Designing a minibinder against a Shewanella TlpA family disulfide reductase

How can a small helical protein cover a largely nonpolar surface while satisfying the charges and backbone groups around it? The site on this target, a TlpA family protein disulfide reductase from Shewanella, spans a helix and adjoining loops with just that mixture. The structures and effects on binding described here are all computed, and none is measured.

Target sequence: MLSKWPNGLKKIKPNASFVAISAATEIAFFMRNDLMILTGYLSADTLKTLADFNPFYKEYQVDKSTLLPLLEDPSSLEIVVIVGTWCPDCHREIAHFIKIIEALAHPAIEVVYLGVDRDKQDPENLSRDYDFERIPTFIIKQGNIELGRIIESPTLSLEKDLVKILPT

Starting binder, the first baseline: SMALENGLYSLLDFFEEELEKYDFENMSEEEGKRILLRIVREMREMIEEVREFFSERDVRILFRFVDRVERLVRKFFPQ

The two are predicted to dock like this:
Amino acid sequence: MLSKWPNGLKKIKPNASFVAISAATEIAFFMRNDLMILTGYLSADTLKTLADFNPFYKEYQVDKSTLLPLLEDPSSLEIVVIVGTWCPDCHREIAHFIKIIEALAHPAIEVVYLGVDRDKQDPENLSRDYDFERIPTFIIKQGNIELGRIIESPTLSLEKDLVKILPT
Amino acid sequence: SMALENGLYSLLDFFEEELEKYDFENMSEEEGKRILLRIVREMREMIEEVREFFSERDVRILFRFVDRVERLVRKFFPQ
């Protein structure tokens, strides 16, 4: 008795999919929010030219006199810098650090910048080996020996903290 | 060389412009997947056309960004 439909059967869109619109929407949202989350190996030139870093780089005045012990030390150093390009503390401290390294111009100091995401991870697990909790983290090494760290911000200044970590 | 940030925004602008061409609400899952993966392929082609203007490290970052986009596409369409 009630099997008749008004105006025939209800029209159903064949193959219509909520998944396609959800994917397009979610991916656009991801791209807009995460495009400036750079992970893995980064260069100083890339970092210092980013819009969030560049003003801090330009304004910083390097304390060259404090750096003198580093300039006079012929020892090789490696500094591993864990950076989040999304992190305000990194914008300031990494930009300052880059300018300090440029002012040093020390041929025996090698710097490696490792970008991490908001979970403090990178897709190639490069940063996992360094056992850090906060960013930025500056890890000063000589060979396979860690000499010290600067975590989040310096105690006195980047220049003074770096010099305090100096090898013997 | 060109600023990496400009390259990333160009990829975003391209993706958004391509999405505006299609009515995803009224297409099948299979058609949606095909379109999104084509857009990803075209983003890679864009990078190849301009790679000489970037450092090798920055080119790697551009491709990694597109790889993250592709992983999201495939996450929504696992079959």

1. Problem: Binder L12, in helix 1, rests against target M31, R32 and L35. What does L12I do? Solution: Computed binding goes down sharply, and no reliable complex emerges. Isoleucine is equally nonpolar but branches nearer the backbone, so shape probably matters here.

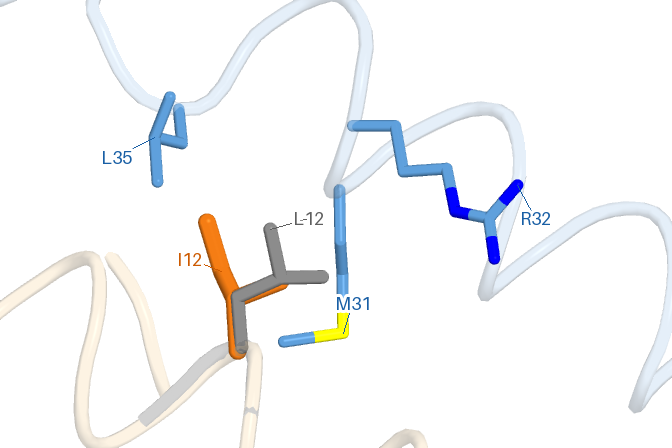
L12I overlaid on the baseline pose, with the old side chain gray, the new one orange, and target M31, R32 and L35 blue. Dashes in these pictures mark polar contacts in a single prediction; the text follows the consensus of the predictions, so the two can differ.

2. Problem: Binder E5, in helix 1, touches target M36 and hydrogen bonds to the target's A51 backbone. What if E5R accompanies L12N, at the leucine just described? Solution: The pair is predicted to diminish binding greatly, leaving the binder's placement uncertain. Polar asparagine may suit the greasy patch poorly, but either change could be responsible.

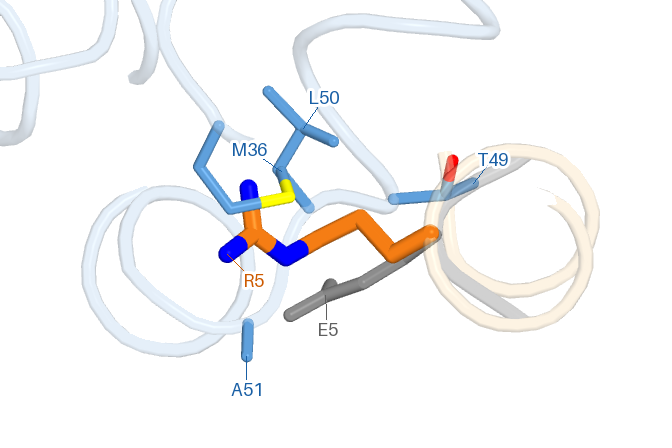
E5R overlaid on the baseline pose, beside target M36, T49, L50 and A51.

3. Problem: Binder F77, in the loop after helix 3, covers target V19, A20 and A23. How does F77H fare? Solution: Computed binding goes down steeply, with no dependable docking. These nonpolar side chains likely offer little to histidine's smaller, more polar ring.

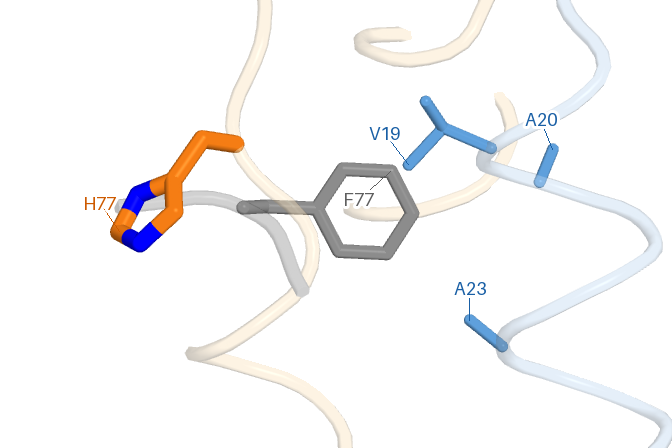
F77H overlaid on the baseline pose, beside target V19, A20 and A23.

4. Problem: Binder G32, in helix 2, grazes target A20. What follows from G32F? Solution: This variant is predicted to diminish binding severely and cannot be placed reliably. A bulky ring may not fit where the chains approach so closely.

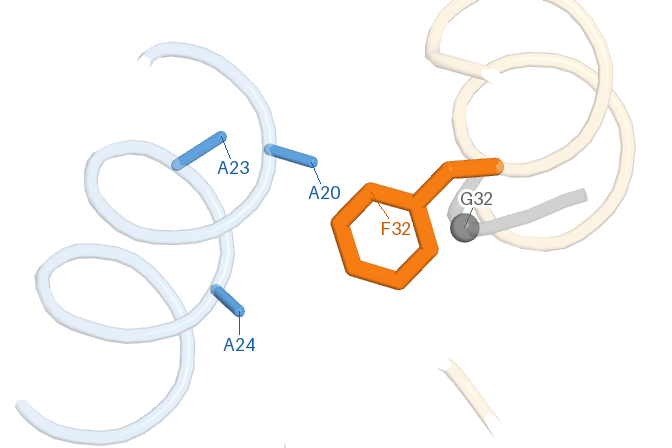
G32F with target A20, A23 and A24.

5. Problem: Binder F65, in helix 3, meets target M31 and L35, while binder F77 covers target V19, A20 and A23. What do F65Y and F77L do together? Solution: Computed binding goes far down. Y65 keeps both contacts and hydrogen bonds to the target's M31 backbone, but L77 misses target A20, and binder F24 leaves target A24. Lost packing may outweigh the new bond, though neither change is isolated.

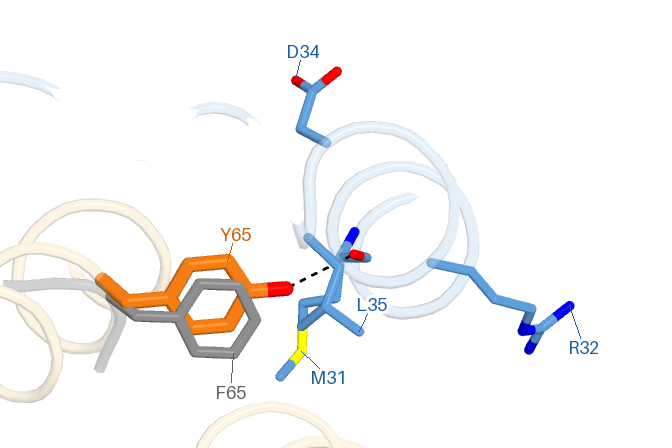
F65Y with target M31, R32, D34 and L35.

6. Problem: Binder R68, in helix 3, lies against target F30, forms a salt bridge with target D34 and hydrogen bonds to the target's I37 backbone. What about R68I? Solution: It is predicted to diminish binding greatly, and no trustworthy complex results. Isoleucine can make neither polar link, which probably explains the loss.

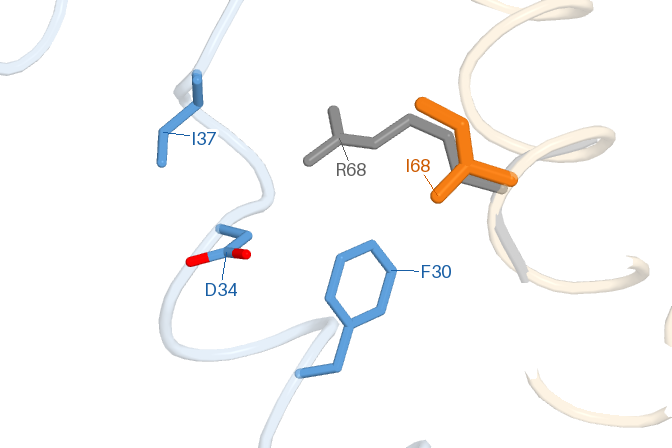
R68I overlaid on the baseline pose, beside target F30, D34 and I37.

7. Problem: Binder L4, early in helix 1, contacts target L38 and T46. How does L4G compare? Solution: Computed binding goes down heavily, with the binder's position unresolved. Glycine removes the packing side chain and may also loosen the helix.

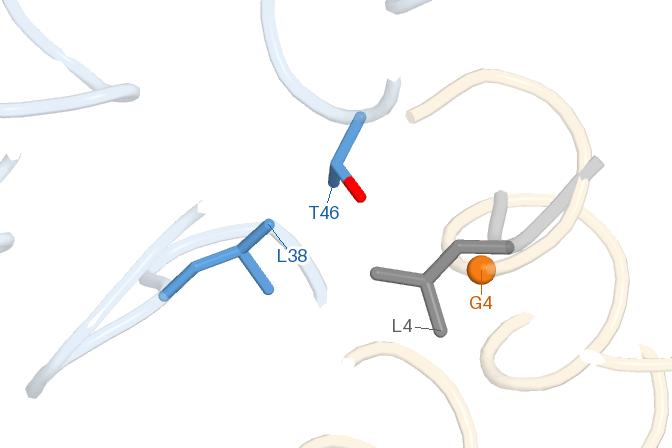
L4G overlaid on the baseline pose, beside target L38 and T46.

8. Problem: Binder L8, in helix 1, leans on target L35. What happens with L8F? Solution: Computed binding goes down. The ring reaches target L35, M36 and L38, but binder R64 loses its hydrogen bond to the target's T39 backbone, and binder R68 its salt bridge with target D34. The added bulk may displace helix 3.

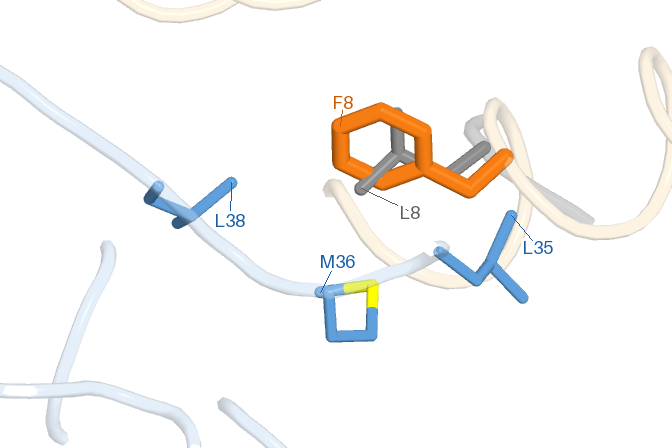
L8F with target L35, M36 and L38.

9. Problem: Binder E16, in helix 1, forms a salt bridge with target R32, and binder loop residue S28 brushes target N15 and A20. What comes of E16D with S28A? Solution: The variant is predicted to diminish binding. Neither new residue holds a steady contact, binder L12 leaves target R32, and binder R64 loses its bond to target T39. Aspartate may be too short for the bridge, although S28A could contribute.

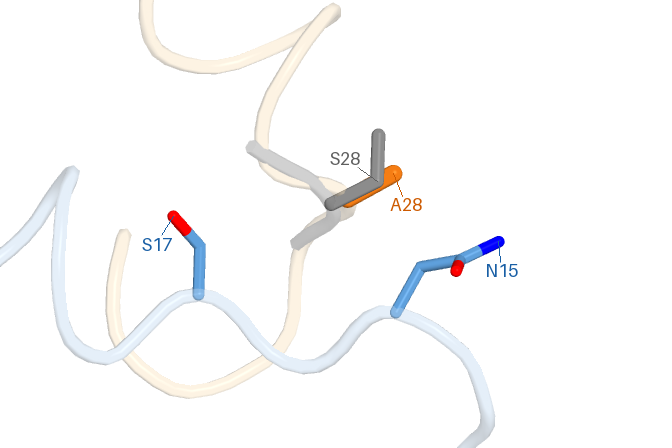
S28A with target N15 and S17.

10. Problem: In helix 3, binder L72 touches target I27 and F30, and binder F76 touches target S22, A23 and E26. How do L72I and F76W fare? Solution: Together they are predicted to boost binding, and both enter the baseline. I72 adds contact with target E26, while W76 covers target V19, S22 and A23 and hydrogen bonds to that same glutamate. Binder F65 and V69 gain target F30, and V69 replaces binder V73 against target I27. Tryptophan's ring NH and the repacking may both help, but the credit cannot be divided.

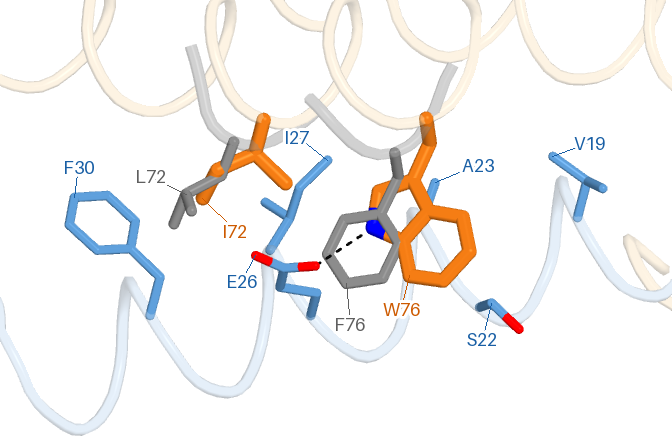
F76W and L72I with target V19, S22, A23, E26, I27 and F30.

11. Problem: In this baseline, binder L4 contacts target L38 and T46, and binder L12 contacts target M31. What about L4S with L12I? Solution: Computed binding goes down drastically, without a credible bound arrangement. L12I alone was already unfavorable, and small, polar serine probably sacrifices packing too.

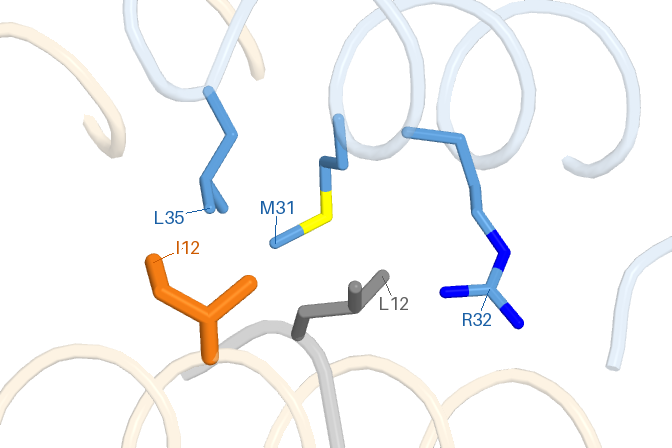
L12I overlaid on the baseline pose, beside target M31, R32 and L35.

12. Problem: Binder D58, in helix 3, hydrogen bonds to target T46. What does D58E do? Solution: The change is predicted to diminish binding sharply. E58 only skims that threonine, binder L4 loses target L38 and T46, and binder F15 loses target A28. With the charge unchanged, the extra length likely spoils the bond's geometry.

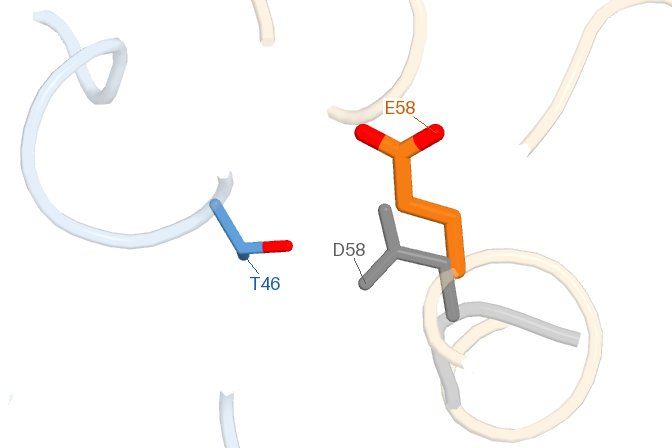
D58E with target T46.

13. Problem: Binder F15, in helix 1, sits on target I27, A28 and M31. What follows from F15K? Solution: Computed binding goes far down, and the docking becomes uncertain. Burying lysine's charge against this nonpolar face is probably costly.

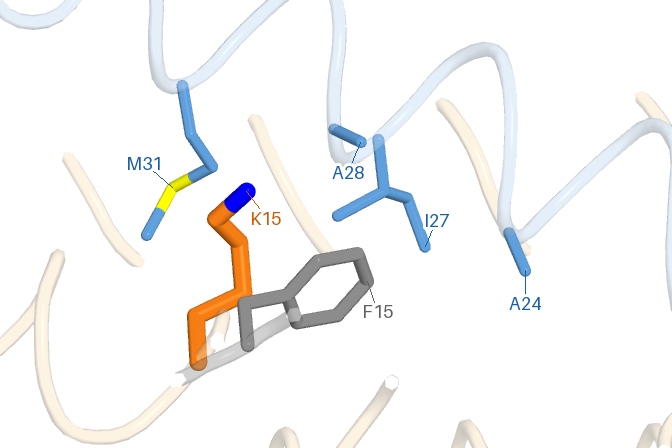
F15K overlaid on the baseline pose, beside target A24, I27, A28 and M31.

14. Problem: Binder F65 now contacts target F30, M31 and L35. How does F65A compare? Solution: Computed binding goes up, and the change joins the baseline. A65 hardly reaches target F30 and L35, yet binder L8 and Y9 gain target M36. Binder L4 loses target L38, and binder R68 its bridge to target D34. Removing the ring may let helix 1 settle differently, but the contacts do not clearly explain the gain.

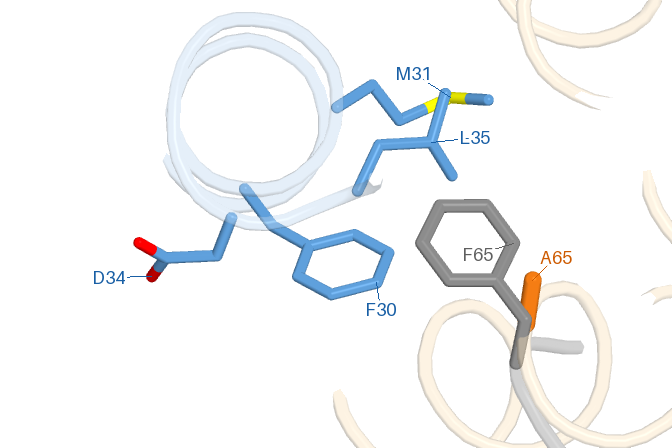
F65A with target F30, M31, D34 and L35.

15. Problem: Binder Y9, in helix 1, now lies against target M36. What happens with Y9I? Solution: It is predicted to diminish binding greatly. I9 meets target M31 instead, binder R57 loses target S43, and binder I61 loses target L42. These distant losses suggest that the binder shifts without the tyrosine ring.

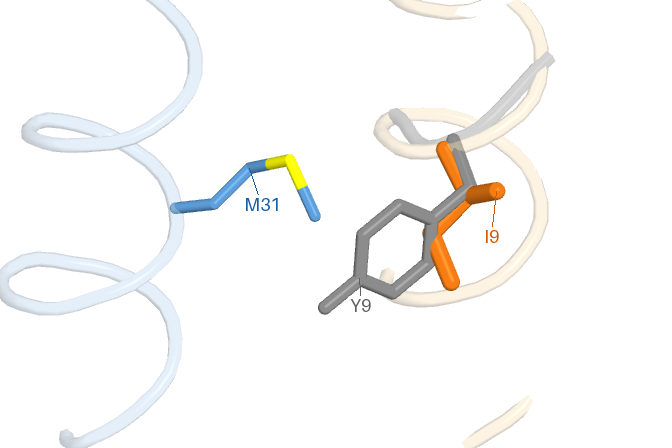
Y9I with target M31, the old binder overlaid on the new pose.

16. Problem: Binder R57, in helix 3, rests on target Y41, L42 and S43. What does R57L do? Solution: This change is predicted to boost binding and is kept. L57 retains all three contacts, although binder D58 loses packing against target T46 and binder R64 its salt bridge with target E124. Leucine plausibly covers this loop without the cost of shielding a charge from water.

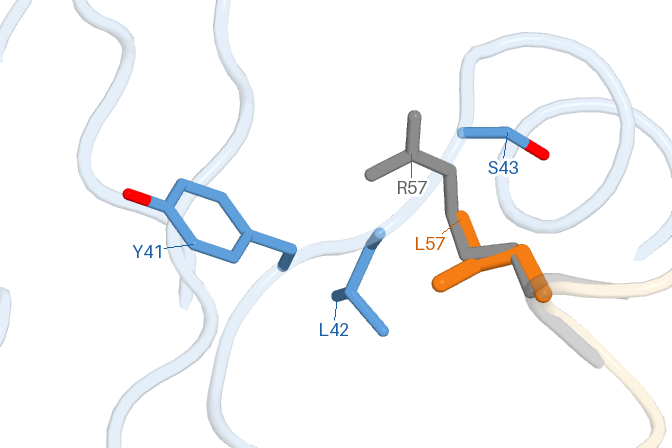
R57L with target Y41, L42 and S43.

The best design carries R57L, F65A, L72I and F76W, and its predicted binding is far better than that of the starting binder.

Final sequence: SMALENGLYSLLDFFEEELEKYDFENMSEEEGKRILLRIVREMREMIEEVREFFSELDVRILFRAVDRVERIVRKWFPQ

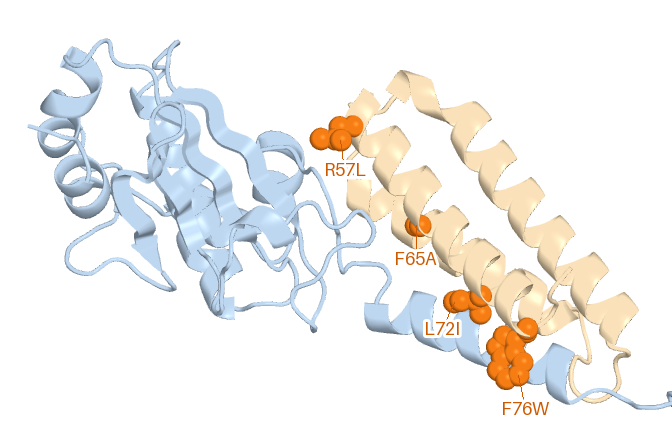
The final complex, with the target pale blue, the binder pale orange and the side chains that differ from the start as orange spheres.

What does this target want from a binder? The predictions favor nonpolar cover of the target helix from V19 to M31, supplied by binder L12, F15, F24, V69 and F77 and by the pair I72 and W76, whose tryptophan also bonds to target E26. Along the following stretch of the target, they favor leucines at binder positions 4, 8 and 57 and tyrosine at 9, with a small alanine at 65.

The favored polar groups have the reach to meet specific partners: binder E16 to target R32, binder D58 to target T46, and binder E5, R64 and R68 to the target backbone. The predictions argue against bulky rings at binder positions 8 and 32, polar or charged replacements at 15 and 77, and stripping away the side chain at 4. They also disfavor swaps as mild as L12I and D58E, which suggests that shape and length matter here alongside chemical class.